# Editing a nanobody against a damage-inducible protein

Target, a damage-inducible protein from the PVC group: MVVETSRFGKDLERQLRRGRDPRRFAAVMRLLVARQTLPAALRDHALTGPWSGCRDCHVEPDWILIYEVTPTELILHRTGTHSDLF

Starting binder, a 119-residue nanobody: QVQLVESGGGLVQPGGSLRLSCAASGSTSGLRLMGWYRQAPGEQRESVASMWGGVPLYYADSVKGRFTISRDNAKNTVALQMNSLKPEDTAVYYCHAELFDGRTVTDYWGQGTQVTVSS

Predicted starting complex, target first:
Amino acid sequence: MVVETSRFGKDLERQLRRGRDPRRFAAVMRLLVARQTLPAALRDHALTGPWSGCRDCHVEPDWILIYEVTPTELILHRTGTHSDLF
Amino acid sequence: QVQLVESGGGLVQPGGSLRLSCAASGSTSGLRLMGWYRQAPGEQRESVASMWGGVPLYYADSVKGRFTISRDNAKNTVALQMNSLKPEDTAVYYCHAELFDGRTVTDYWGQGTQVTVSS
């Protein structure tokens, strides 16, 4: 099941207003739902500290998706630039 | 299974407006990507607009500023408000949805509704 935080929706709107490519976002979502290995270019990796248990991947070089995978859910937490999120 | 049913097509003069609606029924809890495609006679089907959840994700350059996509999540309905219509907008308009269920993504298509813009 795909679950989104309310802040994720606002984050996504911000990235689209900045002119980000929505097709890249949709392609990443399809890969994540299928639990396929993400291409190396997306630089998918585990986060630590405040985001422990979550992962980071790069929809574009400075467009980050913070997400979490549980046995039953794909949880979309935040999305934005490195500066927006860290 | 998901069924998509379009409505709101018709004949309209240039400069006019139409509102298309698409109702989704069946097992709809995983519908995330919903939108509209169109196909004119002799042309390839092209994406017009789409939404991810409640967020408008995409508009074709040819319709930006004239068309507005919206979604009523309570009713699983997506609408396309089409203003300032031009003869070039004449096409069959198809509702499209992707259902994200478990580890699969499944595409669904409506039967289409004709939009004709003619003086």
């Amino acid at each position: 099941m795909v679950v989104e935080t309310s802040r994720f929706g606002k984050d996504l709107e911000r990235q689209l207003r900045r002119g980000r490519d929505p097709r890249r976002f949709a392609a990443v979502m399809r890969l994540l739902v299928a639990r396929q290995t993400l291409p190396a270019a997306l630089r998918d990796h585990a986060l630590t500290g405040p985001w422990s248990g979550c992962r980071d991947c790069h929809v574009e070089p400075d467009w980050i998706l913070i997400y979490e995978v549980t046995p039953t859910e794909l949880i979309l937490h935040r999305t934005g630039t490195h500066s927006d999120l860290f | 299974q998901v069924q998509l049913v379009e409505s709101g097509g018709g004949l309209v003069q240039p400069g006019g407006s139409l509102r298309l609606s698409c109702a989704a029924s069946g097992s709809t809890s995983g519908l995330r990507l919903m939108g509209w495609y169109r196909q004119a006679p002799g042309e390839q089907r092209e994406s017009v607009a789409s939404m991810w959840g409640g967020v408008p994700l995409y508009y074709a350059d040819s319709v930006k500023g004239r068309f507005t996509i919206s979604r009523d999540n309570a009713k699983n309905t997506v609408a396309l408000q089409m203003n300032s219509l031009k003869p070039e907008d004449t096409a069959v308009y198809y509702c499209h949805a992707e259902l994200f269920d478990g580890r699969t993504v499944t595409d669904y298509w409506g039967q289409g509704t004709q939009v004709t813009v003619s003086s």

The site combines the target's helical surface, including L12, F25, M29 and V33, with its strand residues V2 and E4. Charged target residues E4, E13, R30 and R35 accompany this hydrophobic patch, and all three binder CDR loops reach the site. Numbering is sequential along each chain, with no antibody scheme. All structures and binding outcomes are computed rather than measured.

## 1. L33I and V55L

The predicted affinity of the L33I/V55L variant comes out behind that of the starting design, the first incumbent. In the incumbent, L33 in CDR1 only grazes target R30, while V55 in CDR2 sits against target G9, L12 and E13. Leucine may be too long for that close approach to the helix, but the variant cannot be placed reliably, and either edit could be responsible.

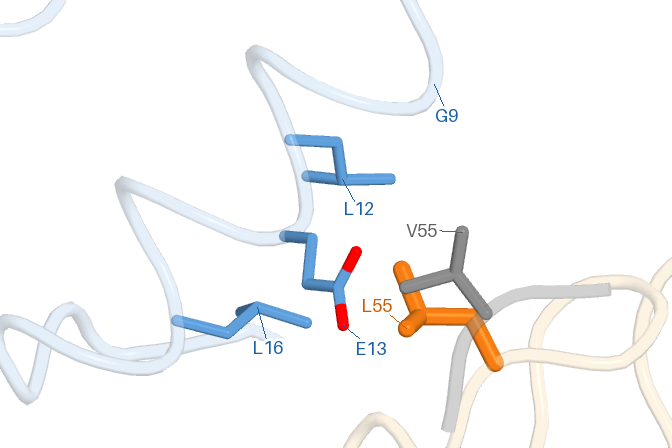
V55L beside target G9, L12, E13 and L16, with the old side chain gray, the new one orange and target residues blue. Here and below, any dashes link polar atoms that lie close in one sampled model; some don't hold up in repeat predictions, and the text doesn't count them.

## 2. V55K and L57I

In the model, V55K and L57I render the binder far less sticky toward the target. The original CDR2 pair covers a largely nonpolar surface, with L57 resting on target L16, P22 and F25. Lysine brings a charge near target L12, and isoleucine moves a branch toward the backbone. Either might spoil the fit, though the new contacts are uncertain.

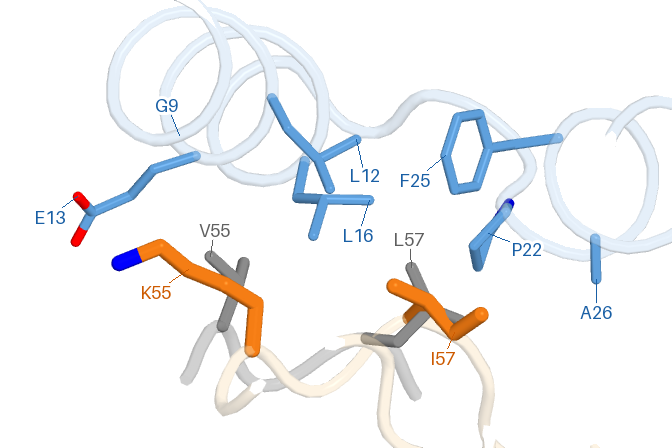
V55K and L57I near target G9, L12, E13, L16, P22 and F25.

## 3. F100H and R103L

The prediction for F100H with R103L is a large setback. In the incumbent's CDR3, F100 nestles against target M29, R30 and V33, and R103 lies along target R35 despite their shared positive charge. The variant has no dependable placement. Leucine should remove that repulsion, so the more polar histidine ring is the likelier culprit, although it is not tested alone.

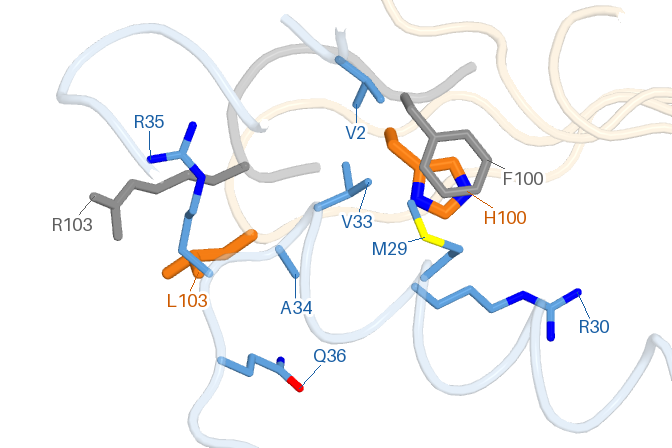
F100H and R103L with target M29, R30, V33 and R35.

## 4. F100D and V105Y

With F100D and V105Y in place, the binder is predicted to underperform the incumbent by a wide margin. Binder F100 and V105, both in CDR3, share target R30 and V33. Aspartate could be costly to bury there, even near an arginine, and tyrosine may crowd the space valine fills. The modelled complex is too uncertain to separate these explanations.

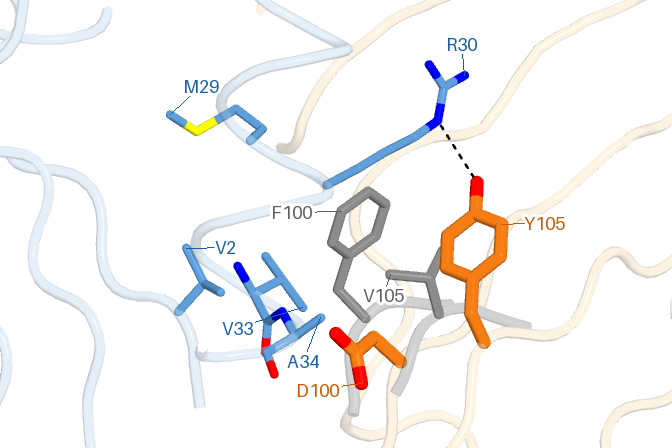
F100D and V105Y with target M29, R30 and V33.

## 5. R32G

Set against the incumbent, the R32G variant comes out behind in computed affinity. Binder R32 in CDR1 leans on target V2 and forms a salt bridge with target E4. Glycine has no side chain for either job and may also loosen the loop. No trustworthy pose emerges, but this single edit suggests that the side chain contributes.

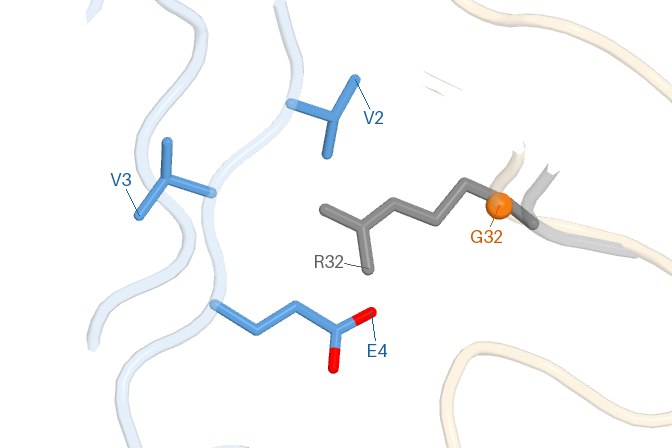
R32G beside target V2, V3 and E4.

## 6. W52R and V55Q

W52R and V55Q leave the modelled binder much less sticky. W52 in CDR2 hydrogen-bonds to target E4 and spreads its ring across that residue and target L12, F25 and M29. Arginine could in principle pair with the glutamate, but is probably a poor cover for the hydrophobic residues. Glutamine also makes binder position 55 polar, and without a reliable pose the blame stays undivided.

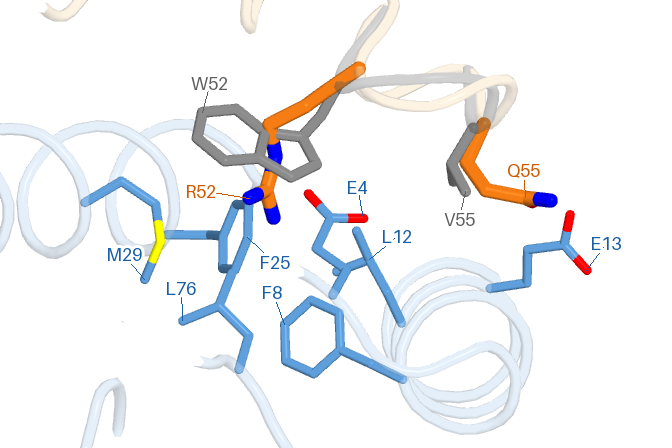
W52R and V55Q, laid onto the earlier design's pose, near target E4, L12, E13, F25 and M29.

## 7. F100S

F100S amounts to a predicted setback. Serine is small and polar, so it presumably cannot replace the ring's contact with target M29, R30 and V33, although its own position is unresolved. Because the edit stands alone, it gives direct support for phenylalanine at this CDR3 position.

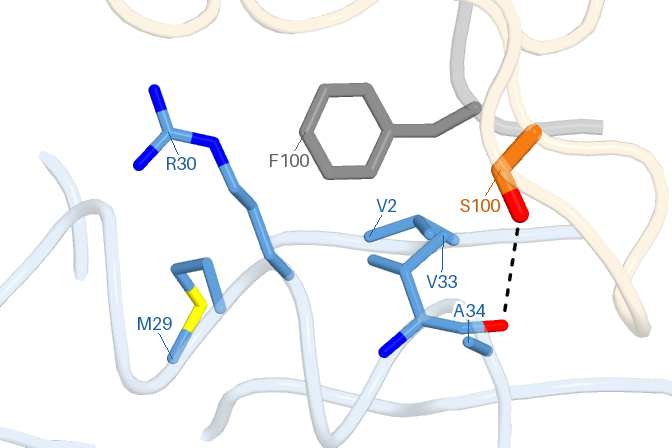
F100S with target M29, R30 and V33.

## 8. R32K and P56V

With R32K and P56V in place, the binder is expected to outbind the incumbent, and both edits carry forward. K32 keeps the salt bridge to target E4 and the contact with target V2, and adds a hydrogen bond to the V2 backbone. Binder position 56 in CDR2 only brushes target L16 before and after. The new bond is a plausible cause, but replacing proline could also help the loop settle.

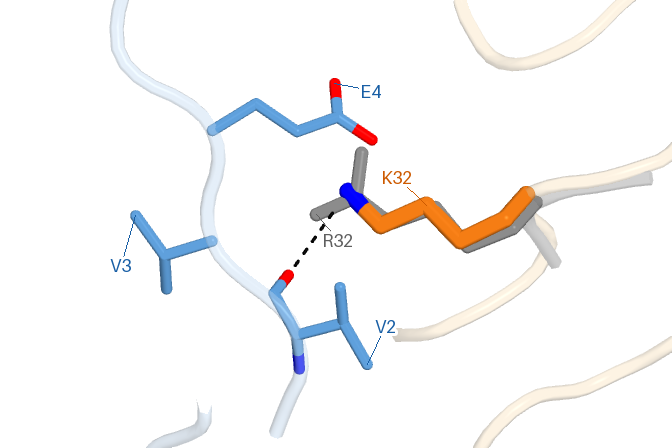
R32K beside target V2, V3 and E4.

## 9. W52M and E98W

The modelled affinity of the W52M/E98W variant falls far behind the new incumbent's. Methionine lacks the broad ring of binder W52 and its hydrogen-bond donor for target E4. In CDR3, tryptophan replaces the salt bridge from E98 to target R30 with uncharged bulk. Both regions may suffer, but the variant's geometry is unresolved.

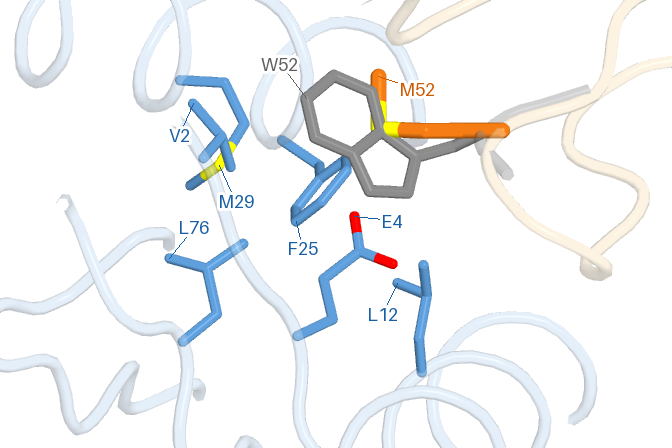
W52M, laid onto the earlier design's pose, among target E4, L12, F25 and M29.

## 10. E98T

E98T makes the binder no more or less sticky in the model, so the incumbent stays. Threonine exchanges the salt bridge with target R30 for a hydrogen bond, while binder D107 forms its own salt bridge to that arginine. This handover may explain why the charge at binder position 98 is dispensable.

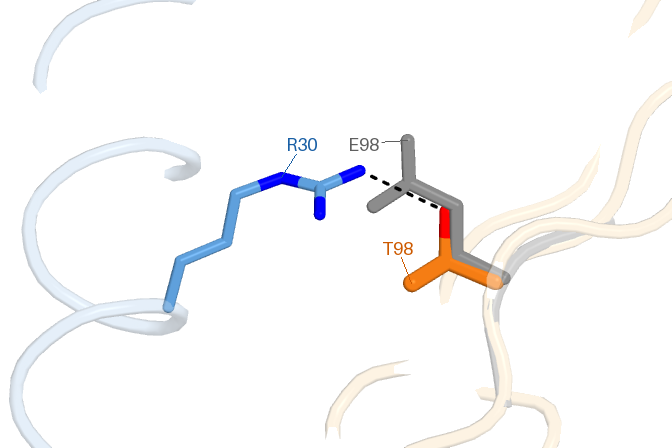
E98T beside target R30.

## 11. F100I and G102E

The computed result for F100I with G102E is a large setback. I100 retains target V33 but loses target M29 and R30, suggesting that hydrophobicity without the ring's reach is insufficient. Binder position 102 in CDR3 stays peripheral, its faint contacts shifting from target M1 and V33 to V33 and R35. Binder K32 also loses its salt bridge to target E4, an effect that cannot be assigned to either edit.

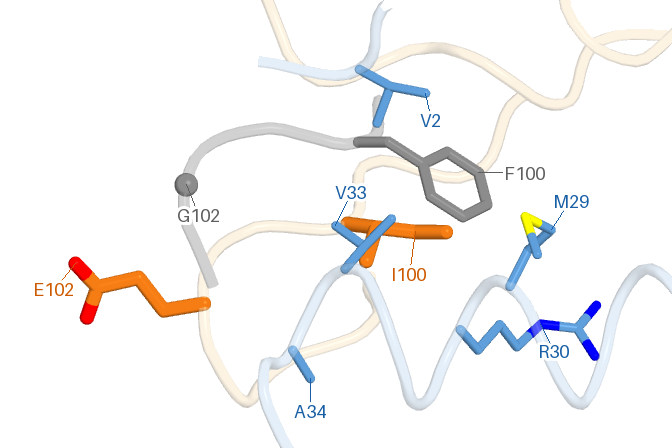
F100I and G102E with target V2, M29, R30 and V33.

## 12. R103S

With R103S in place, the binder is predicted to match the incumbent, and the edit is not kept. Serine lies against target R35, as arginine does. This contact apparently requires neither a long side chain nor a charge.

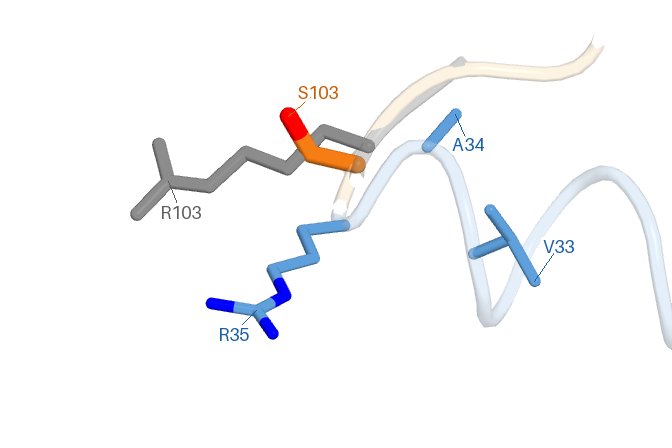
R103S near target V33, A34 and R35.

## 13. G53S

The predicted affinity of the G53S variant comes out ahead, making it the incumbent. G53 in CDR2 has no consistent target contact, whereas serine hydrogen-bonds to target E4, joining binder K32 and W52 around that residue. A carboxylate can accept several hydrogen bonds, and the gain probably comes from supplying another with little added bulk.

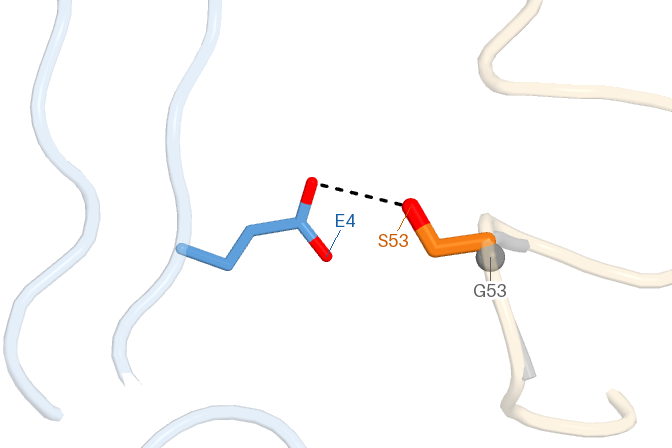
G53S beside target E4.

## 14. S53P and V105Y

S53P and V105Y render the binder far less sticky in the prediction. Proline cannot donate serine's hydrogen bond to target E4 and constrains the backbone, while tyrosine may be oversized against target R30 and V33. The variant's placement is uncertain. V105Y fares badly here as in variant 4, but each time with a companion edit that could explain the loss.

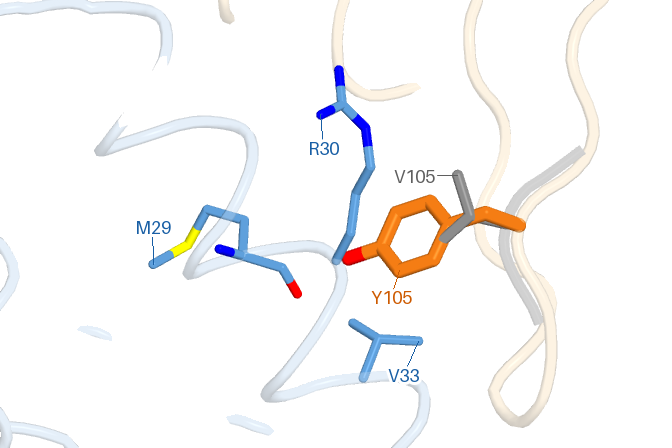
V105Y, laid onto the earlier design's pose, near target M29, R30 and V33.

## 15. Y58H and G102D

Y58H with G102D is a predicted improvement, and both edits join the incumbent. In CDR2, Y58 rests against target P22, which histidine only skims. Binder position 102 trades a marginal contact with target V33 for one with target M1. These contacts do not explain the gain, and neither edit can be credited alone.

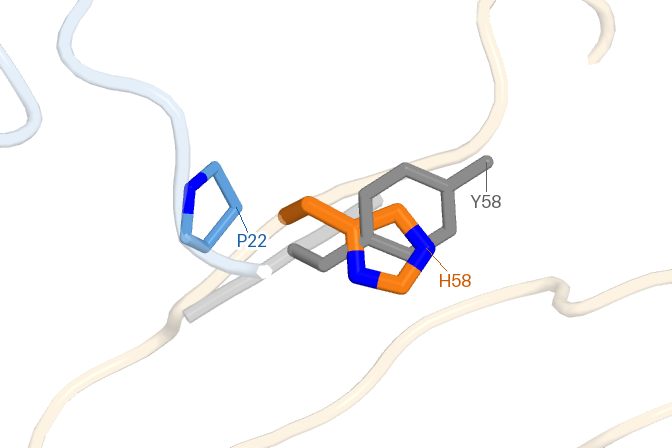
Y58H beside target P22.

## 16. V105S

Carrying V105S, the binder is expected to bind about as well as the incumbent, which stays. Valine contacts target R30 and V33, while serine keeps only a light touch on R30. The lost packing seems to contribute little in this background.

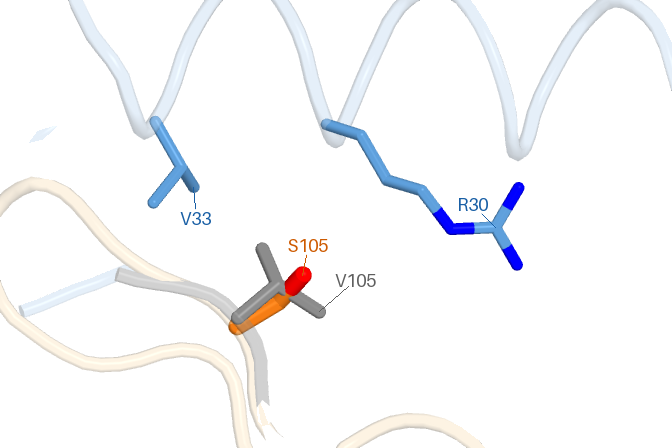
V105S near target R30 and V33.

## 17. W52F and E98T

The computed affinity of the W52F/E98T variant comes out even with the incumbent's, and neither edit is kept. F52 loses the hydrogen bond to target E4 but still covers target L12, F25 and M29, and reaches target L76. T98 scarcely meets target R30, and binder D107 again supplies the salt bridge. Binder F100 gains target V2 while losing target R30. Aromatic coverage at binder position 52 may therefore matter more than tryptophan's hydrogen bond.

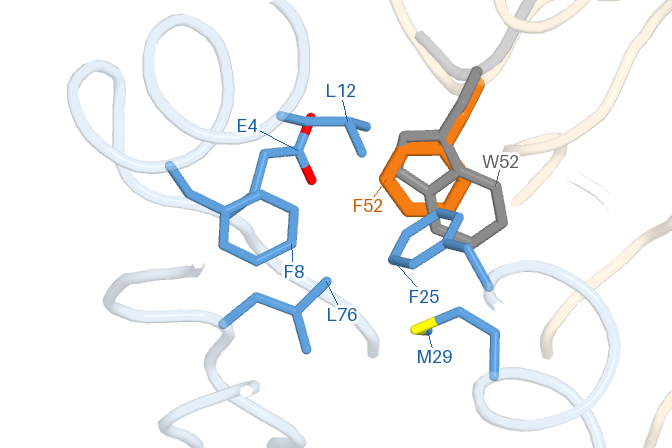
W52F among target E4, F8, L12, F25, M29 and L76.

## The final design and what the target favors

Best design overall: QVQLVESGGGLVQPGGSLRLSCAASGSTSGLKLMGWYRQAPGEQRESVASMWSGVVLHYADSVKGRFTISRDNAKNTVALQMNSLKPEDTAVYYCHAELFDDRTVTDYWGQGTQVTVSS

It carries R32K, G53S, P56V, Y58H and G102D. Its predicted binding is far better than the starting design's, with moderate confidence in the modelled interface.

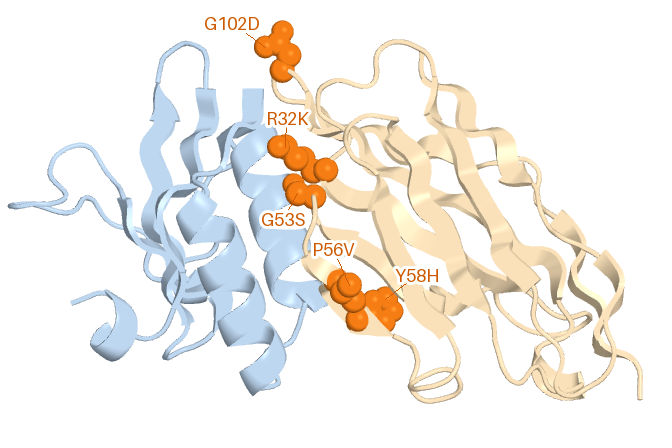
The whole final complex, with the target pale blue, the binder pale orange and side chains that differ from the start as orange spheres.

The predictions favor aromatic side chains over the target's hydrophobic patch: tryptophan, or possibly phenylalanine, at binder position 52 against target L12, F25 and M29, and phenylalanine at binder position 100 against target M29, R30 and V33. Binder V55 and L57 extend this nonpolar contact, although neither is tested alone. Around target E4, the predictions favor a positive charge and hydrogen-bond donors, with lysine at binder position 32 and serine at 53.

Target R30 appears content with an acidic partner from either binder E98 or D107, and binder positions 103 and 105 each tolerate serine. The predictions argue against removing the side chain at binder position 32 or making 100 small and polar. More tentatively, since the evidence comes from paired edits, they disfavor a nonaromatic residue at 52, proline at 53, longer side chains at 55 and tyrosine at 105.